# Fitting a minibinder to a Rhodomicrobium acetyltransferase

The surface this binder covers is a largely hydrophobic stretch of a GCN5-related N-acetyltransferase from Rhodomicrobium. It runs from a helical region lined with tryptophans and serines, across strands bearing aromatic side chains, to the neighboring loops. An 87-residue helical minibinder lies over it.

Target sequence: MTASPHGPFENLRHDLGDALILRPLKPEHAKALGAAMAEIPPWSVVNWSAPSIAASLQREVPALKRFEVLQDGRLAGIVAIQNPFLHGPYLQLFCVLPEFQGRGLGHRLLQWMEDEAHKGGARQLWLCVSTFNTRAEALYRRFGFEQAGLFDKLAIDESDEIFMRKRLF

Starting binder: MSKENKKIEKLLDKMDKKLKKEMKKDFKSDDFDAYLIHSNAFMIYLVLKHEFDEFKKNGIEFKFNEDDLKQFVSEEGYNELIKFVND

Modelled complex:
């Protein structure tokens, strides 16, 4: 029997096919992920430091589940899901590391989040994106996210923060 | 407008001012964890503000109480919201 005995986002291993695996973030990987994320947009653009990112990844937060993303057994990114949140999960953190970008992993990870949300009966999905992060914003809009709110010039004067929602029915 | 609706309107005004101040501070202080916490509160604010504005536009009193607000957000999210506003 391969049926999950756990609720949404509770499996210790999510197999998305083609050697793409999600599993709970190992605490010892937080420092390396903080260092990698600090060097890439959007975190590098707004100057989030590696130690500050790493510290956030190590803090236990109720209802927050952090997953490391593995492609062909190699660390390819991180996804953090807060569930429950506003009648559906919030994608709090979403990073595909540079050498794994351009392979459609972002879409596959969003589809995984939606599929898990459906198992929980969620009505919607939530996320936030900076307007300077045009590639991520385009991905989210193609996936069906729409703007639900805006905070102008929050991080830097040249960019806004868009809060987005996808309704699931 | 009912007594409860006036309380909710004042809560929303306090949240708007405080969230804008605190989230900008989070960037300046390099506090990524605080930023993530405050972004949760901002999304709660957006939902509540939208619902409140829709009721006002339609001439209908906003009927949500604290228990209804907790149903929109987790108990933890609601507590974070109230702590944030009253801090």

All structures and binding effects here are model predictions, and experiments might show something different.

The binder's first helix meets the target around F151 and L154, its second runs from the target's W48 to Y90 and F163, and its third lies beside the target's L86 and H87. A script chooses the mutations, always in the binder, and each variant is built on and compared with the incumbent, the best design so far.

## K24Y + F27V

What happens when the first helix gains one aromatic ring and gives up another? Predicted affinity is higher, and the variant becomes the incumbent.

The binder's K24 rests on target F151, while Y24 also reaches target L154. The smaller V27 keeps target W48 but gives up V46, L154 and A155. Tyrosine may cover this greasy patch better, or valine may relieve crowding; the pair cannot be separated.

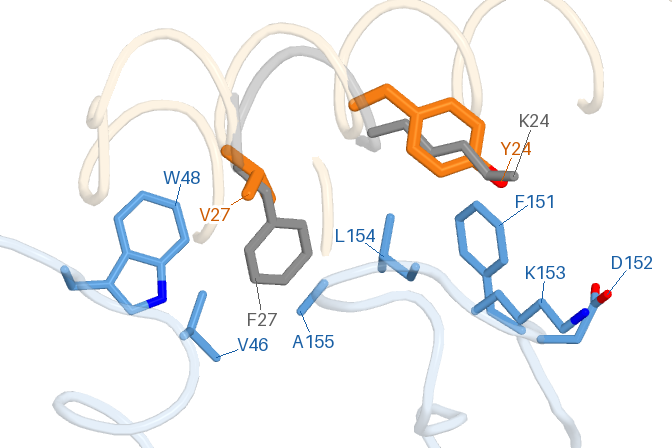
F27V and K24Y near target W48, F151 and L154, with old side chains in gray, new ones in orange and target residues in blue. Only one of the repeated predictions is pictured each time, with dashes for its possible hydrogen bonds; the text counts only contacts that most of the models share.

## I44A + L46Y + F72A

How do two alanines and a tyrosine fare in the second and third helices? Predicted affinity is essentially unchanged, so the incumbent stays.

Binder A44 still meets target F85 and L86, as isoleucine does. Y46 keeps target G149 and exchanges F163 for F151, while binder position 72 only grazes the target with either side chain. These look like even trades.

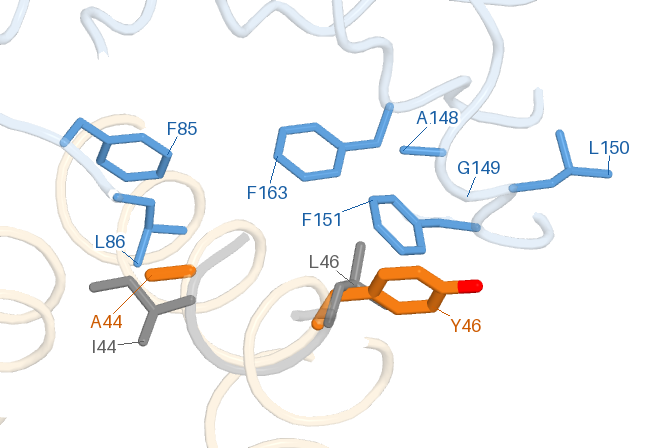
L46Y and I44A beside target F85, L86, G149, F151 and F163.

## F32E + V73I

What comes of an acid early in the second helix and a larger side chain in the third? The variant is expected to be a weaker binder and is set aside.

Binder F32 nestles among target W43, W48, S52, I53 and L93. Glutamate leaves that pocket, forming a hydrogen bond with target S56 and a salt bridge with R59. The pose shifts, binder D30 loses its hydrogen bonds to target S49, and I73 lacks valine's contact with target L86. Emptying the hydrophobic pocket is the likeliest cost, and the new polar contacts apparently cannot repay it.

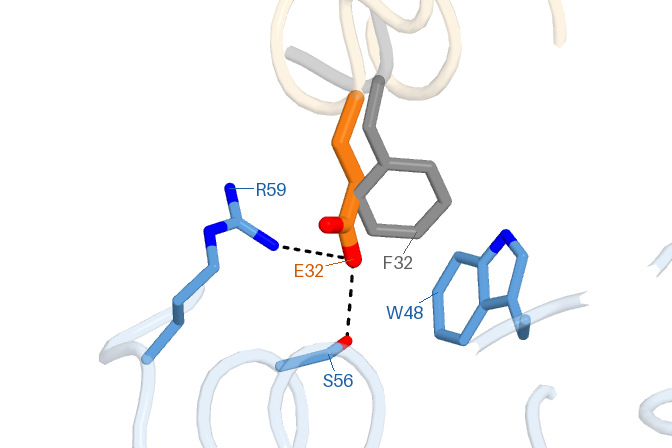
F32E with target W48, S56 and R59, the old binder laid onto the new pose.

## N40K + V47A + F72A

Does it matter if the second helix gains a lysine while two hydrophobic residues shrink? Modelled binding stays about level, and none of the three is kept.

Binder N40 hydrogen-bonds to target Q82 and touches Y90, whereas K40 lies along Q82 and F85, so its long chain may compensate for the lost bond. A47 has only a faint hold on target W126, which valine contacts, and position 72 remains marginal.

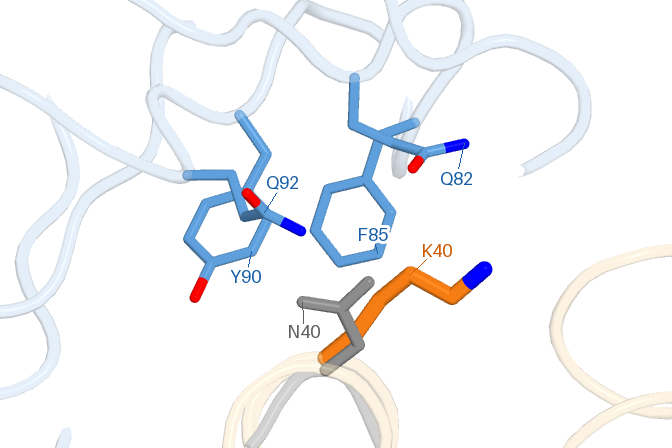
N40K among target Q82, F85, Y90 and Q92.

## M43L + D68E

What do two conservative swaps in the second and third helices do? They bring neither a predicted gain nor a loss, and the incumbent stands.

Binder L43 retains methionine's contacts with target F85, Y90, W126 and F163 and adds L86. This aromatic cluster seems content with either nonpolar chain. Neither acid at binder position 68 makes lasting contact.

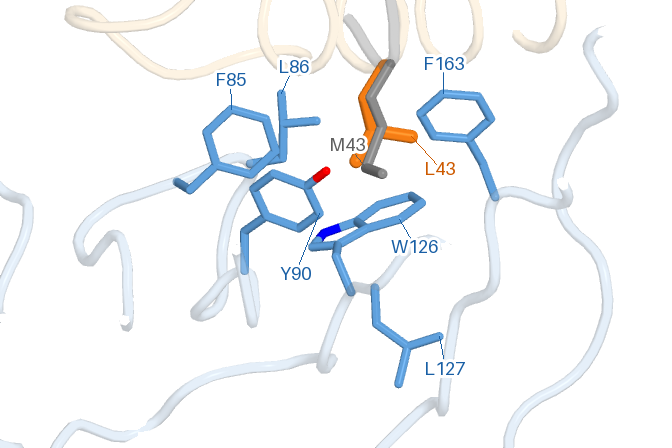
M43L with target F85, L86, Y90, W126 and F163.

## F42I + I44V

How does the second helix respond to smaller hydrophobic residues? Expected affinity is much the same, and the variant is not adopted.

Binder I42 holds target F151 and F163, as phenylalanine does, and adds L154. V44 keeps target L86 but lets go of F85. Nonpolar coverage largely survives, suggesting that position 42 does not need a ring.

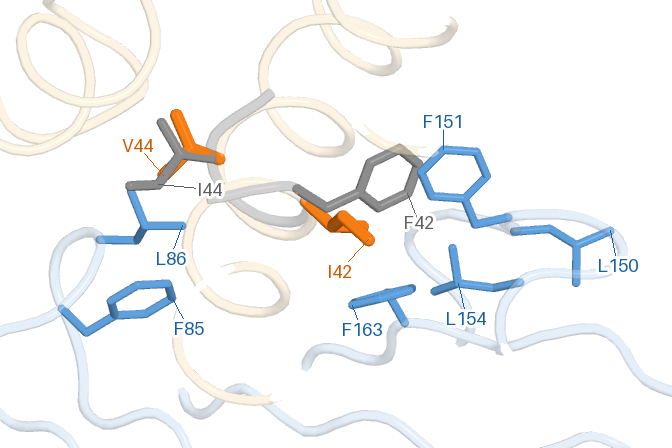
F42I and I44V near target F85, L86, F151, L154 and F163.

## K20V + V47T

What if the first helix loses a charge and the second gains a hydroxyl? Predicted affinity is lower, so both mutations are dropped.

Binder position 20 touches target F151 either way, while position 47 moves from target W126 to L86. Threonine's hydroxyl may sit poorly among these nonpolar residues, and both new side chains are modest helix formers. The contacts alone do not settle the cause.

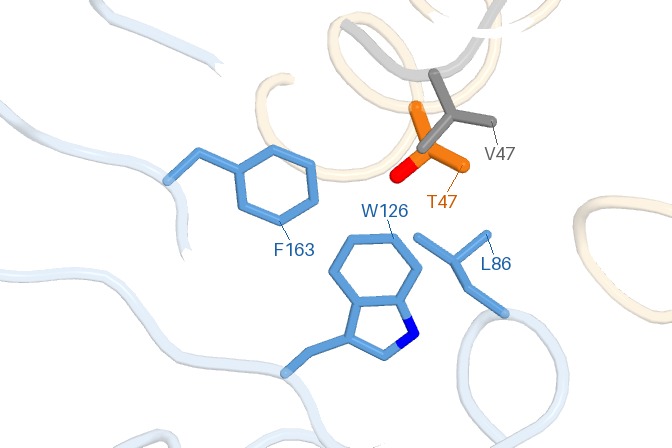
V47T beside target L86, W126 and F163.

## L36F + Q71M

What follows from a ring in the second helix and a methionine in the third? The result is a predicted loss, and the incumbent remains.

Binder F36 adds target V61 and L64 to leucine's contact with Q92, while position 71 still just brushes target H87. Meanwhile, binder F32 loses target L93 and binder N40 loses target Y90. The bulkier ring may gain its contacts by unseating its neighbors.

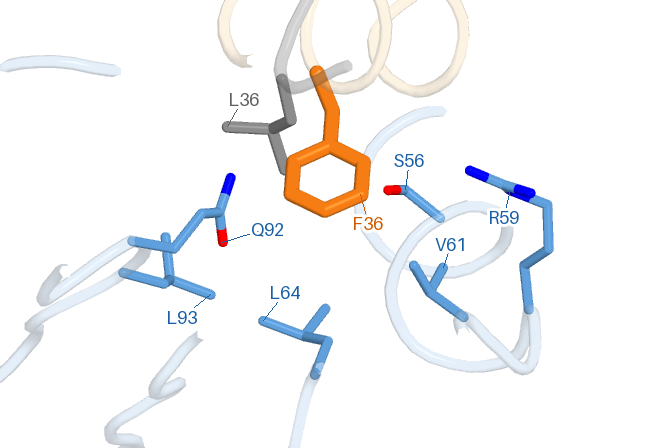
L36F with target V61, L64, Q92 and L93.

## N40K + L46Y + N65P

How do the earlier lysine and tyrosine behave together, joined by a loop proline? This variant is expected to be a stronger binder, and it takes over as incumbent.

This time binder K40 keeps the hydrogen bond to target Q82 and lies against F85, leaving Y90. Y46 covers target G149 and F163, as leucine does, and binder F72 settles against target L86 and H87. P65 has no stable contact but could stiffen the loop before the third helix. N40K and L46Y each appear in earlier neutral variants, so the proline or the combination may be responsible.

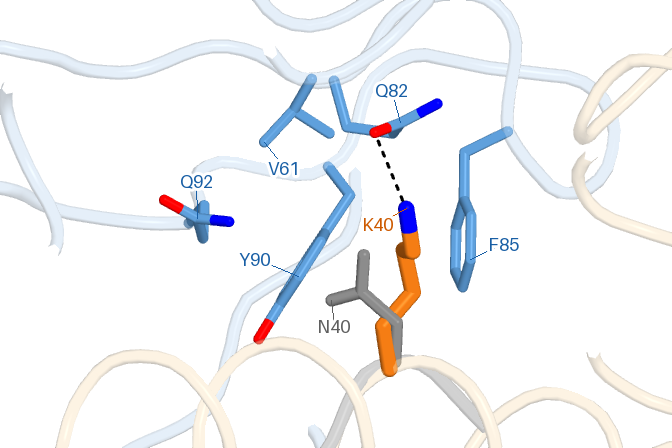
N40K with target Q82, F85 and Y90.

## V27I + M43H + F72Y

What is the effect of one substitution in each helix? Predicted affinity is lower, and the incumbent is retained.

Binder H43 hydrogen-bonds to target Y90 and reaches C128 and F151, but loses methionine's contacts with F85 and W126. I27 adds target V46, while Y72 only skims the loop that phenylalanine leans on. Burying polar histidine among aromatics is a plausible cost, though the looser third helix may contribute.

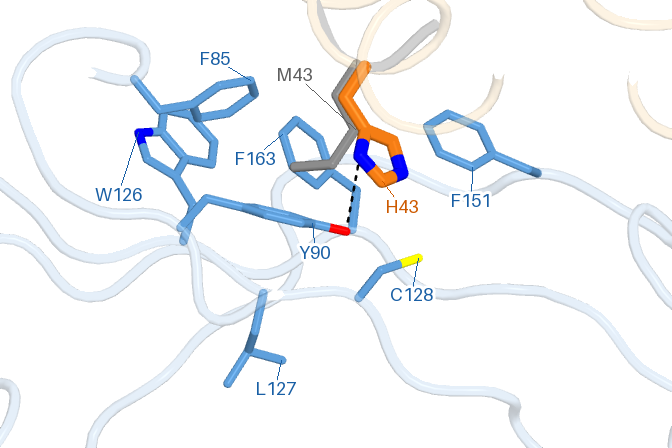
M43H among target F85, Y90, W126, C128, F151 and F163.

## Y35R + L36M

What happens when adjacent residues of the second helix become arginine and methionine? The predicted loss is large, and the variant is discarded.

In the incumbent, binder Y35 lies against target W48 and L154, and L36 meets target Q92. The variant cannot be placed reliably, so its contacts are unknown. Putting a charge between nonpolar residues seems more disruptive than exchanging leucine for methionine.

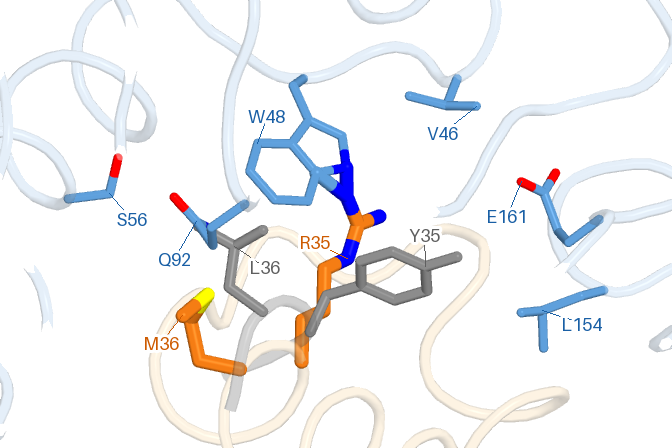
Y35R and L36M near target W48, Q92 and L154.

## D30L + M43Q

How does the binder take a nonpolar residue in its first loop and a polar one in its second helix? It is expected to be a far weaker binder, so neither mutation carries forward.

No trustworthy binding arrangement emerges. Leucine cannot reproduce binder D30's side-chain hydrogen bonding to target S49, and glutamine brings an amide where M43 meets target F85, Y90, W126 and F163. Either mismatch could explain the result.

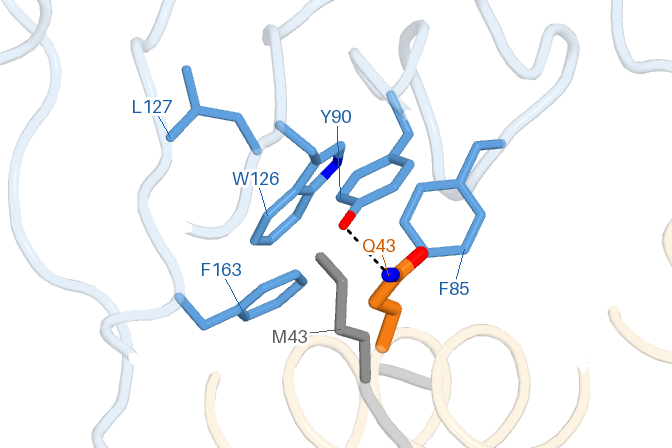
M43Q with target F85, Y90, W126 and F163.

## M23V + Y24K + D26S

What does restoring lysine do when two neighbors in the first helix also shrink? Predicted affinity is higher, making this the new incumbent.

Where tyrosine rests on target F151 and L154, binder K24 now hydrogen-bonds to the backbone of target K153, touches L154 and A155, and forms a salt bridge with D157. V23 keeps target L154 but releases F151, and position 26 still grazes target W48. The starting design's K24 lacks these polar contacts, so its changed surroundings probably matter: a smaller neighbor may make room, and removing binder D26 may ease repulsion from the target.

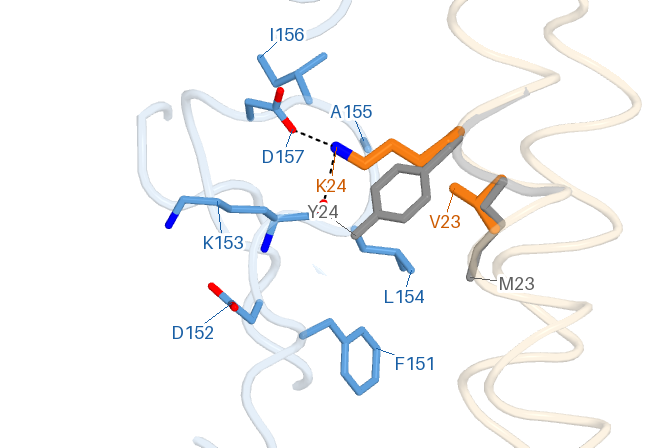
Y24K and M23V beside target F151, K153, L154, A155 and D157.

## D33Q + F72A

What results from neutralizing an acid in the second helix and removing a ring from the third? There is a predicted gain, and both mutations join the incumbent.

Binder Q33 stays against target S56 and R59 but gives up aspartate's hydrogen bond and salt bridge with them. A72 only skims target P84, F85 and L86, losing a backbone hydrogen bond to F85 and contact with H87. These lost contacts do not explain the outcome. Glutamine and alanine both suit helices well, which might help.

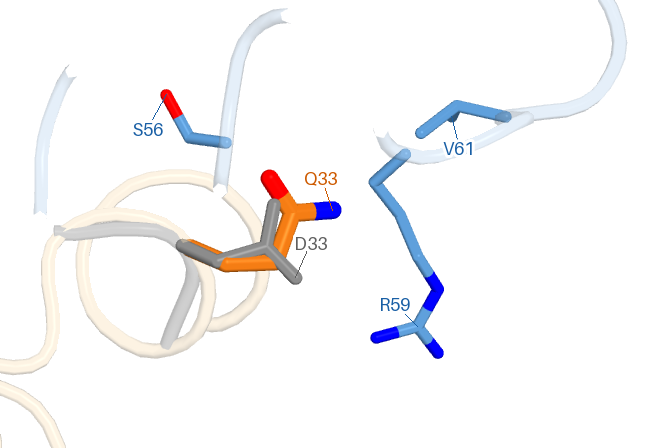
D33Q with target S56, R59 and V61.

## Y35R + A72F

How does arginine in the second helix fare with phenylalanine restored in the third? Predicted affinity is far lower, and the incumbent holds.

The binder has no dependable placement. Its Y35 otherwise lies against target W48 and A155, while A72 makes only glancing contact. Earlier incumbents accommodate F72, and both variants carrying Y35R suffer large predicted losses, so arginine is the likely cause, although it is never tested alone.

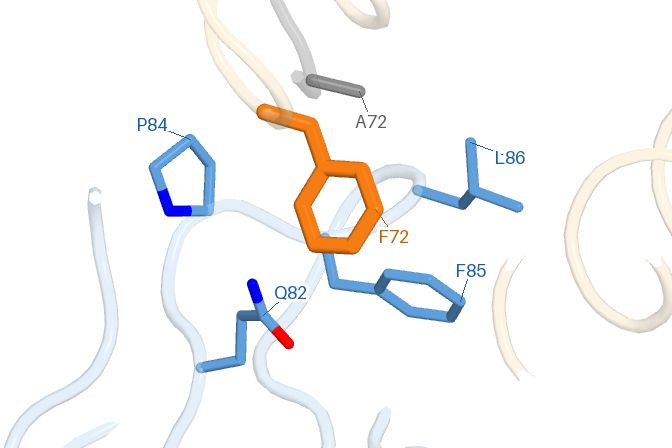
A72F near target Q82, P84, F85 and L86.

## What this target wants

The best design overall is the D33Q + F72A variant, which carries M23V + D26S + F27V + D33Q + N40K + L46Y + N65P + F72A relative to the start. It is expected to be a far stronger binder than the starting design, and its interface is modelled with confidence.

Final binder: MSKENKKIEKLLDKMDKKLKKEVKKSVKSDDFQAYLIHSKAFMIYYVLKHEFDEFKKNGIEFKFPEDDLKQAVSEEGYNELIKFVND

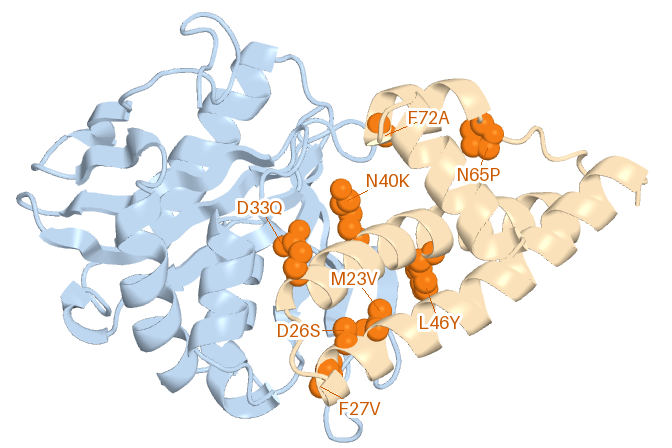
The final complex, with the target in pale blue, the binder in pale orange and side chains that differ from the start as orange spheres.

The predictions favor a hydrophobic second helix. Binder F32 fills the pocket around target W43, W48 and I53, Y35 covers target W48 and A155, and methionine or leucine at position 43 fits among target F85, Y90 and F163. Binder positions 42, 44 and 46 accept several hydrophobic shapes, while leucine remains the preferred choice at 36.

Around that core, the predictions favor binder D30 bonding to target S49, K24 reaching target K153 and D157, and K40 lying along target Q82 and F85. Valines suffice at binder positions 23 and 27, position 33 needs no salt bridge, and position 72 can be small.

They argue against charge at binder positions 32 and 35 and polar side chains at 43, and more tentatively against extra bulk at 36, threonine at 47 or leucine at 30. Because mutations always come in groups, these preferences remain inferences, but a new polar bond appears to be poor compensation for disturbing the hydrophobic core.